Client: How does a small protein grip a mostly helical surface where greasy side chains lie among charged ones? My target is a DUF559 domain-containing protein from Microbacterium, possibly just one domain of it.

Target sequence: MRAPHPRSLIVHPIDALAHAVECQSPRAAIASIDSALNMGLLREDELDELFAAVAAPKRVLRAHIDGRAEAGTETFVRLIARSLGGRVHLQVVVPGVGRVDAVVDGWLVVECDSKAHHSGWDAQLADRRRDLALAALGMACIRPAAEDILFRPEVVVAAISGMLRGLGPRT

Starting binder, 65 residues: MKGFERIKKVIYLTEDEIVVVDENGKERRFPKENVEIFRDEDGKISALFALDEDTGDLYILLVER

Predicted starting complex, target first:
């Protein structure tokens, strides 16, 4: 007797992600694929197969995929900063500071604030000290809340735009 | 700046298209499935993220107040 098996309940990651591309907003689809790469559910060498299963108009999304994003909010910040003309690196180790979520143009740190809602004064103090350490290196830091990144991105756009237009390290 | 524009308003939200007016009064059209709409606390559209299927660019469209 053959039991209904996890095989019938297991969707191949490529099929699930191709469906997500068809059903989700463009940025949500990008975030889903980024997350799958980051978690190891999808390999980089499987991207060709994934986008072959995607309808032709949506294949342009491939250019935005970056598996270094650990969370959808990091994907969304990257997309905002790139649309504003910034060069973006995710998950950057900064000497003397540690790992930061994103660096724009080599100087603007963007910390996607998904951790602040779990912390007290000691965590806030650590963040303030990190900000000073970044400033000593000529880097600024902004900490958009996840709620703003997700639901009020115009606030994040205004902040990054203002930083990029008005501030920057000088040689 | 590529991919970022200020717009005066959204004209249409049909089943198929979203039409916006840029700062110069020029209309831009996007298939609705390529646009994500964001609203402020008053329910007014404040921003759009729009995919250009021809270039792959994602446009951030901020609605001017």
């Amino acid at each position: 007797m053959r039991a209904p098996h996890p095989r019938s309940l297991i969707v191949h990651p490529i099929d699930a992600l191709a469906h997500a591309v068809e059903c989700q907003s463009p940025r949500a689809a990008i975030a889903s694929i980024d997350s799958a790469l980051n978690m190891g559910l999808l390999r980089e060498d499987e991207l060709d197969e994934l986008f072959a299963a995607v309808a032709a108009p949506k294949r342009v999304l491939r250019a935005h995929i970056d598996g270094r994003a650990e969370a959808g909010t990091e994907t969304f910040v990257r997309l905002i900063a790139r649309s504003l003309g910034g060069r973006v690196h995710l998950q950057v180790v900064v000497p003397g500071v540690g790992r930061v979520d994103a660096v724009v143009d080599g100087w603007l740190v963007v910390e996607c604030d998904s951790k602040a809602h779990h912390s007290g004064w000691d965590a806030q103090l650590a963040d303030r000290r990190r900000d000073l350490a970044l400033a000593a290196l000529g880097m600024a830091c902004i900490r958009p809340a996840a709620e703003d990144i997700l639901f009020r991105p115009e606030v994040v756009v205004a902040a990054i735009s203002g930083m990029l237009r008005g501030l920057g390290p000088r040689t | 700046m590529k991919g970022f524009e200020r717009i005066k308003k959204v004209i249409y939200l049909t089943e198929d298209e979203i039409v916006v007016v840029d700062e110069n009064g020029k209309e831009r059209r996007f298939p609705k499935e390529n646009v994500e709409i964001f609203r402020d606390e008053d329910g007014k559209i404040s921003a759009l993220f729009a995919l250009d299927e021809d270039t792959g660019d994602l446009y951030i469209l901020l609605v001017e107040r």

Consultant: It has to cover the nonpolar patches while accommodating the charges. Here the binder's strands lay L51 on target P26, V60 and L61, and F49 and I60 near target I80. Binder E36 pairs with target R27, and binder S46 hydrogen-bonds to target E154. All structures and binding effects here are computational predictions, with no measurements behind them.

Client: Taking the start as the current lead, would F38→L with L51→I be a step backward?

Consultant: Yes, predicted binding worsens sharply. No reliable pose emerges. Leucine replaces a ring resting on target R27, F151 and P153, while isoleucine branches closer to the backbone at the P26 patch. Either could spoil the fit.

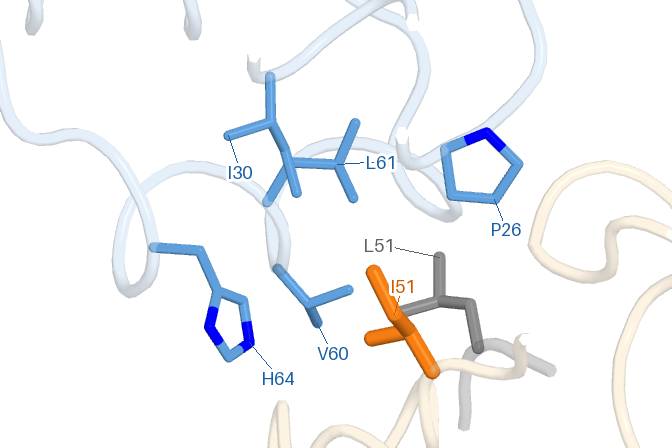
L51→I near target P26, V60 and L61, with the old side chain gray, the new one orange and target residues blue. Here and below, any dashes link polar atoms that lie close in one sampled model; a bond that most other predictions lack is treated as absent in the text.

Client: What would you anticipate from A47→N, E53→M and L58→Y?

Consultant: Essentially no predicted change, so the lead stays. N47 gains a hydrogen bond to target E154 while binder S46 loses one, perhaps an even trade. M53 still touches target P57, and Y58 keeps leucine's contacts with target L79 and S83.

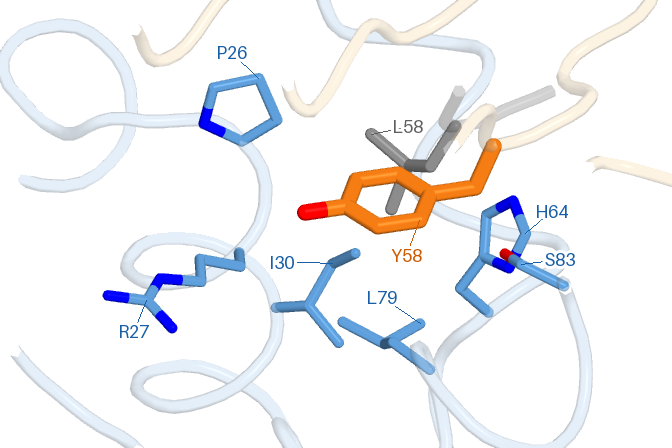
L58→Y near target H64, L79 and S83.

Client: Would R6→N with E53→I bind any differently?

Consultant: No, essentially no differently in the model. N6 removes a positive charge near target R165, but binder N34 loses its hydrogen bond to target K58. I53 still rests on target P57, so that contact apparently needs no acid.

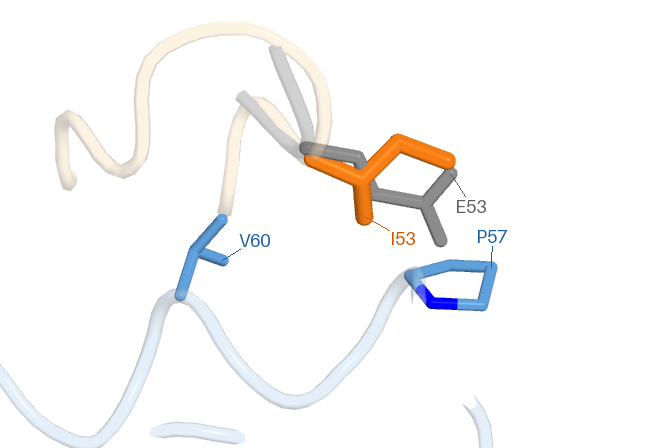
E53→I near target P57 and V60.

Client: Would S46→D, A47→E and L51→I set us back?

Consultant: Yes, a long way by prediction. The binder finds no convincing placement. Two new acids beside target E154 could repel it, but I51 appears in the first mutant too, so the cause stays open.

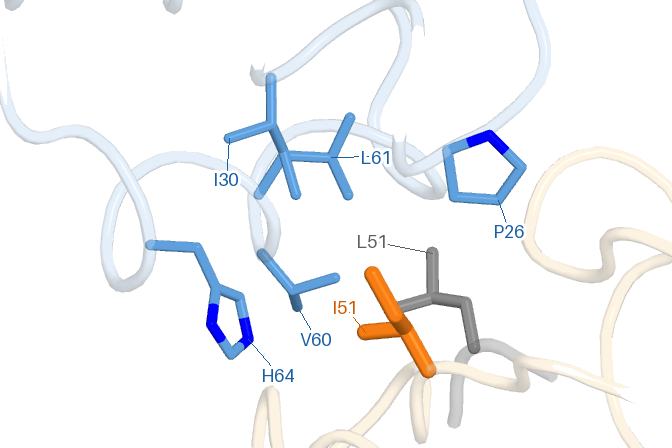
L51→I beside target P26, V60 and L61.

Client: What do you expect of G3→L with L62→V?

Consultant: About the same predicted binding. L3 packs against target S83 and makes a backbone hydrogen bond that glycine does not. The shorter V62 gives up packing on target E154 and only grazes V157. These may cancel, and neither is kept.

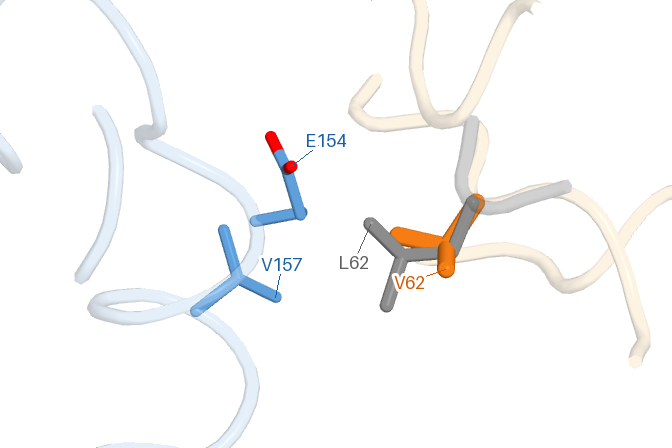
L62→V near target E154 and V157.

Client: Would R6→E, E33→D and L62→N make a difference?

Consultant: Yes, predicted binding is weaker. The binder docks differently. D33 loses the backbone hydrogen bond to target K58, and polar N62 leaves target E154 and V157 for P57 and V60. E6 finds no steady partner, despite reversing the charge that lay near target R165.

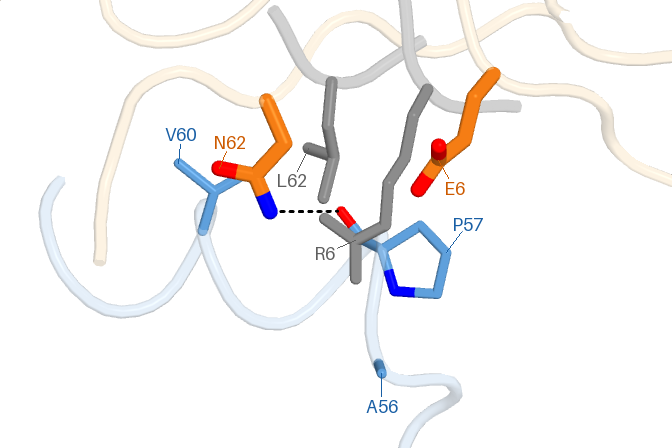
L62→N and R6→E in superimposed binders, with target A56, P57 and V60.

Client: Are E36→W, E53→M and I60→L a step backward?

Consultant: Yes, a large predicted one. No dependable pose remains. Tryptophan cannot reproduce E36's salt bridge to target R27, and it may upset the hydrogen bond to S25. That makes it my suspect, though L60 also reshapes a contact with target I80 and V157.

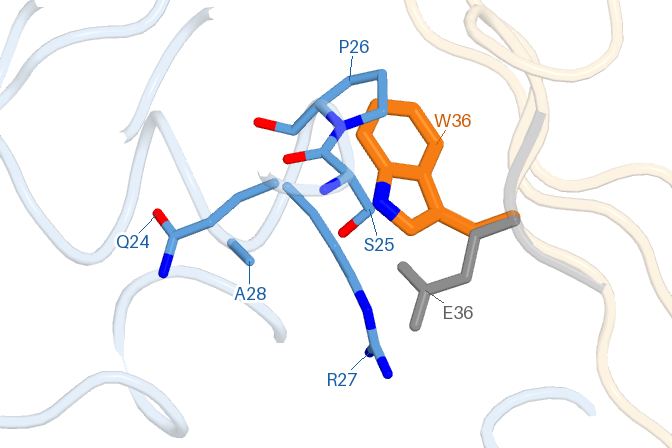
E36→W overlaid on the lead's pose, near target S25 and R27.

Client: If we tried E33→K, F49→I and I60→M, what would you anticipate?

Consultant: Essentially no predicted change. I49 holds target R27 and P153, and M60 reaches P153 and V157, though both lose I80. K33 drops the backbone bond to target K58. The patch seems to accept some rearrangement of nonpolar side chains.

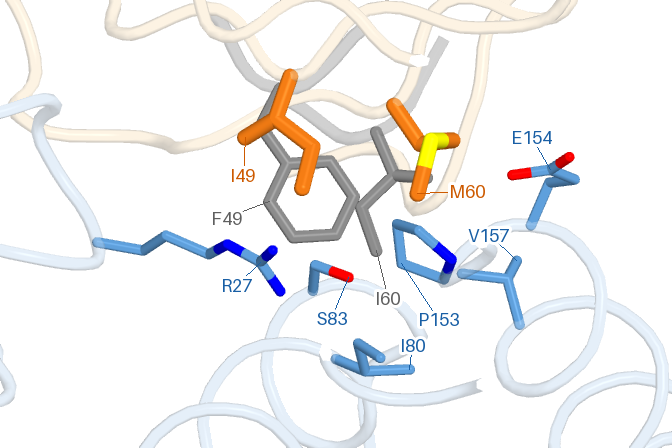
I60→M and F49→I near target R27, I80, P153 and V157.

Client: Would K44→R, S46→T and A47→M change the binding?

Consultant: Yes, it is predicted to be stronger, and this becomes the current lead. Alanine barely reaches target E154, whereas M47 spreads over P153, E154 and V157, plausibly burying more surface. T46 preserves the hydrogen bond to E154, and R44 has no steady contact. Binder F49 shifts from target I80 and P153 to L79. No swap is isolated, but methionine makes the clearest addition.

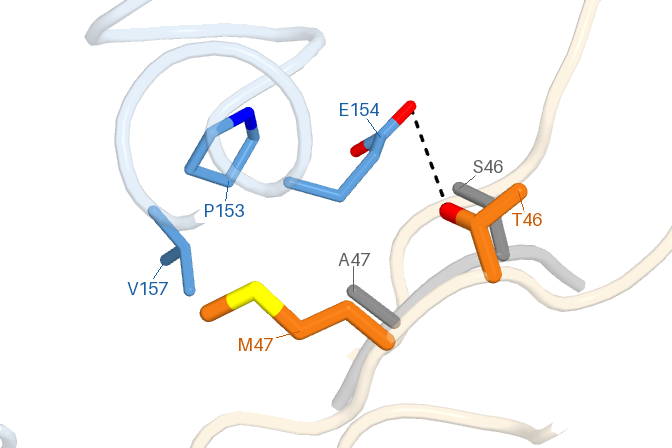
A47→M and S46→T near target P153, E154 and V157.

Client: Would M1→Y, M47→E and L58→W lose ground?

Consultant: Yes, predicted binding falls steeply. The model cannot settle on a pose. E47 again brings an acid toward target E154, now replacing methionine's packing. W58 might also crowd target H64 and L79, and Y1 alters a contact with target G85.

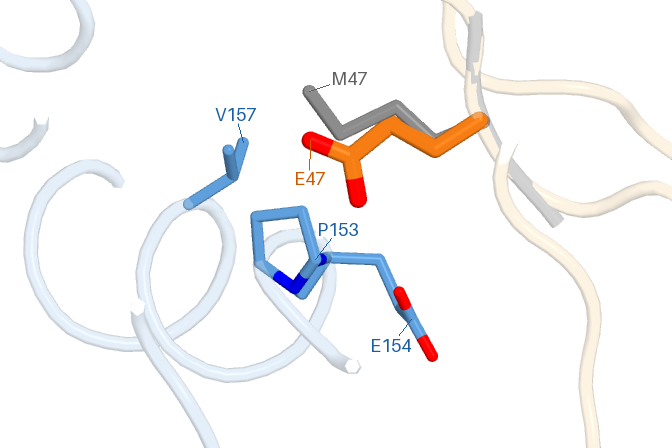
M47→E overlaid on the lead's pose, near target P153, E154 and V157.

Client: What would you expect from F4→Y, M47→S and L51→F?

Consultant: A predicted decline. S47 hydrogen-bonds to target E154 but leaves P153 and V157, a likely cost. F51 touches the same target residues as leucine. Y4 packs on target L84 and V157, without the backbone bond to S83 that F4 makes in this lead.

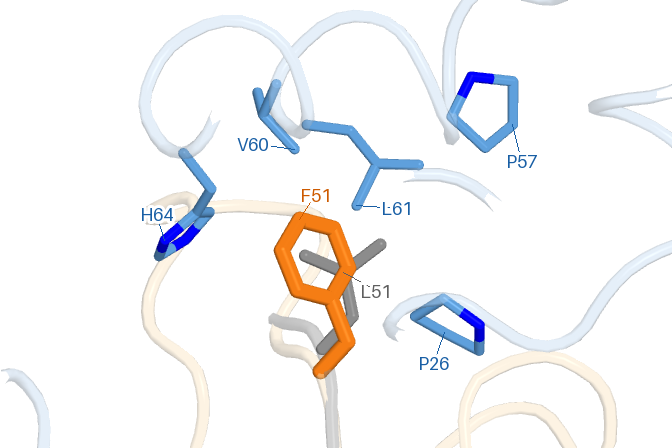
L51→F near target P26, V60 and L61.

Client: Would G3→Y with F49→K bind differently from the lead?

Consultant: Yes, far more weakly by prediction. There is no trustworthy pose. Lysine puts a positive charge where a ring lies against target R27 and L79, inviting repulsion and costly burial. Bulky Y3 near target S83 could contribute.

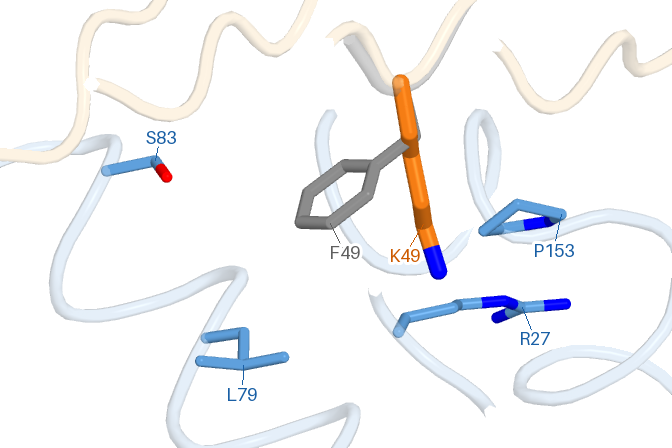
F49→K overlaid on the lead's pose, near target R27 and L79.

Client: Would M47→H, E53→T and L58→F be a setback?

Consultant: Yes, a large one in the model. F58 actually adds contacts with target P26, I30 and L61, and T53 retains P57. However, H47 misses target V157, and binder T46 loses its hold on E154. Those losses may matter, though the contacts don't fully explain so steep a drop.

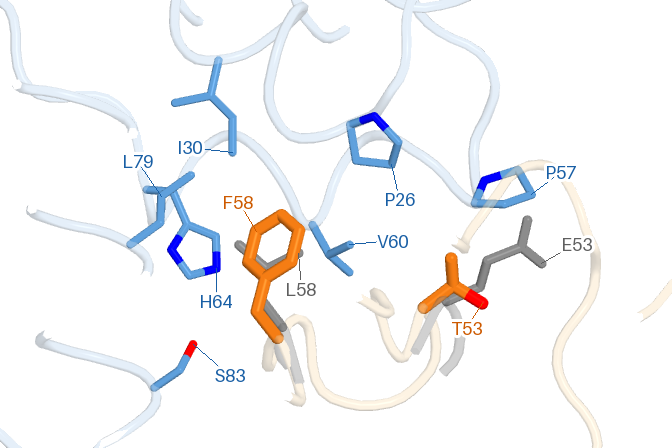
L58→F and E53→T near target P26, I30, P57, H64 and L79.

Client: What outcome do you anticipate for E36→K, M47→I and D52→Y?

Consultant: A severe predicted decline. The placement becomes unreliable. K36 faces target R27 with a like charge in place of a salt bridge. Branched I47 may not match methionine's reach, and Y52 adds bulk near target V60.

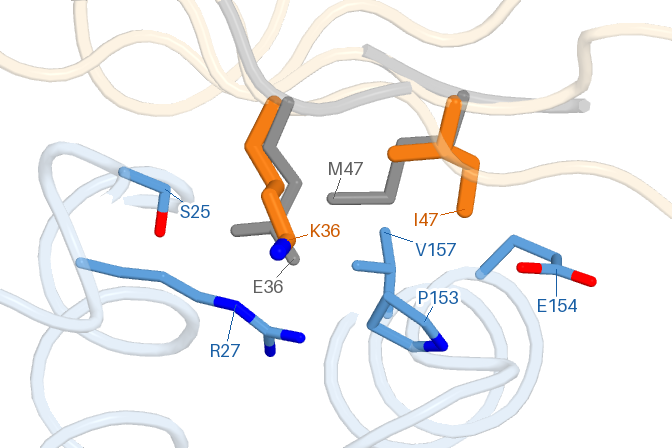
M47→I and E36→K overlaid on the lead's pose, near target S25, R27, P153 and E154.

Client: Would F4→W, M47→Y and L58→N alter binding?

Consultant: Yes, it is predicted to be much weaker. The pose shifts, taking W4 from target L84 to P26, K58 and L61, and Y47 over to target V60. N58 hydrogen-bonds to target S83 but loses leucine's packing on H64 and L79. Perhaps the larger rings don't fit the original arrangement.

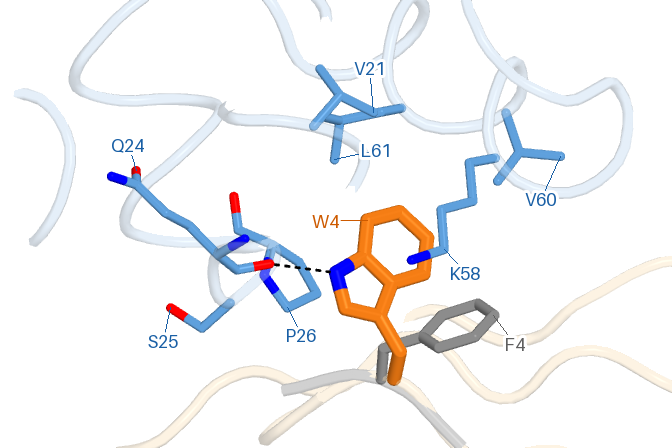
F4→W in superimposed binders, with target Q24, P26, K58 and L61.

Client: Would G3→N with I18→V be a step backward?

Consultant: No, a predicted step forward, and both enter the current lead. N3 packs on target S83 and bonds to it backbone to backbone, while position 18 has no steady contact before or after. Leucine at position 3 makes the same contacts in a mutant with no net gain, so that bond alone may not explain this.

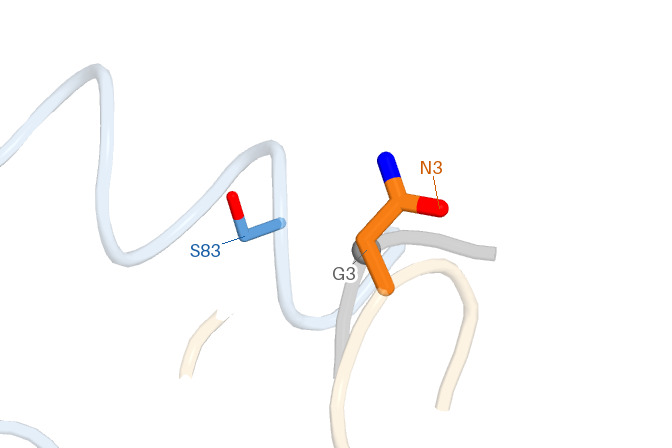
G3→N beside target S83.

Client: What would you anticipate from Y12→K, P31→K and L62→V?

Consultant: A predicted improvement, so all three carry forward. Neither lysine steadily touches the target, and position 62 merely trades a glancing contact with target E154 for one with V157. Binder N34 regains its hydrogen bond to target K58, but the contacts explain little here.

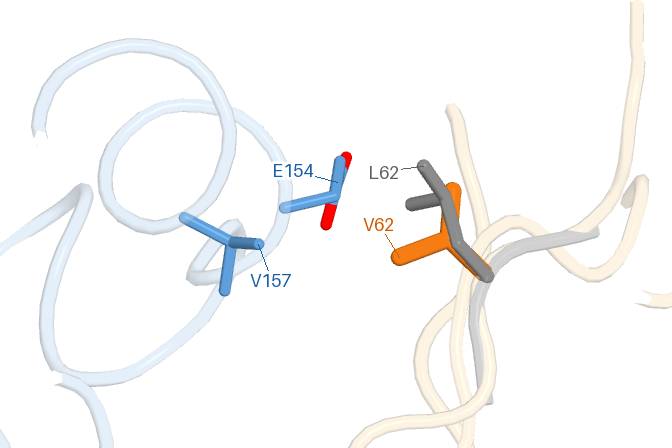
L62→V beside target E154 and V157.

Client: Would F4→I, E33→D and E41→Q bind any differently?

Consultant: No, essentially no differently by prediction, and the lead stands. D33 gains a salt bridge and a backbone hydrogen bond with target K58. The smaller I4 keeps target L84 but loses V157, possibly offsetting that. Q41 has no steady target contact.

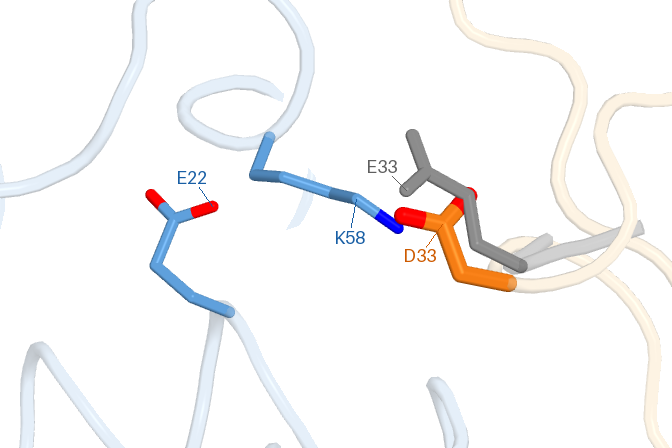
E33→D near target E22 and K58.

Client: Which design is best overall?

Consultant: The one carrying G3→N, Y12→K, I18→V, P31→K, K44→R, S46→T, A47→M and L62→V. Its predicted binding is far better than the start's, and its modelled interface is confident.

Final sequence: MKNFERIKKVIKLTEDEVVVVDENGKERRFKKENVEIFRDEDGRITMLFALDEDTGDLYILVVER

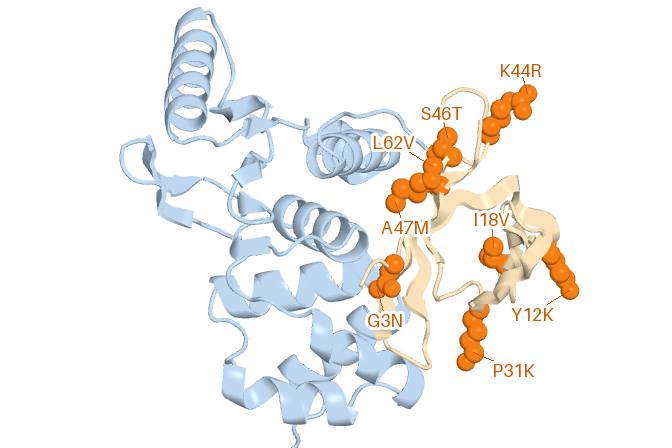
The whole final complex, with the target pale blue, the binder pale orange and side chains that differ from the start as orange spheres.

Client: So what does this target want from a binder?

Consultant: The predictions favor a nonpolar face with well-placed polar partners. On the binder, that means flexible M47 across target P153, E154 and V157, F38 and a nonpolar residue at 49 against target R27, and L51 on target P26, V60 and L61. Binder L58 covers target H64 and L79, while F4 and I60 cover target L84 and V157.

For polar contacts, they favor an acid at binder position 36 for target R27 and S25, a small hydroxyl side chain at 46 for target E154, and N3's backbone against target S83. Position 53 seems tolerant.

They argue against acids facing target E154, positive charges facing target R27, isoleucine at binder position 51 and giving up M47. Every mutant combines swaps, so these preferences remain inferences.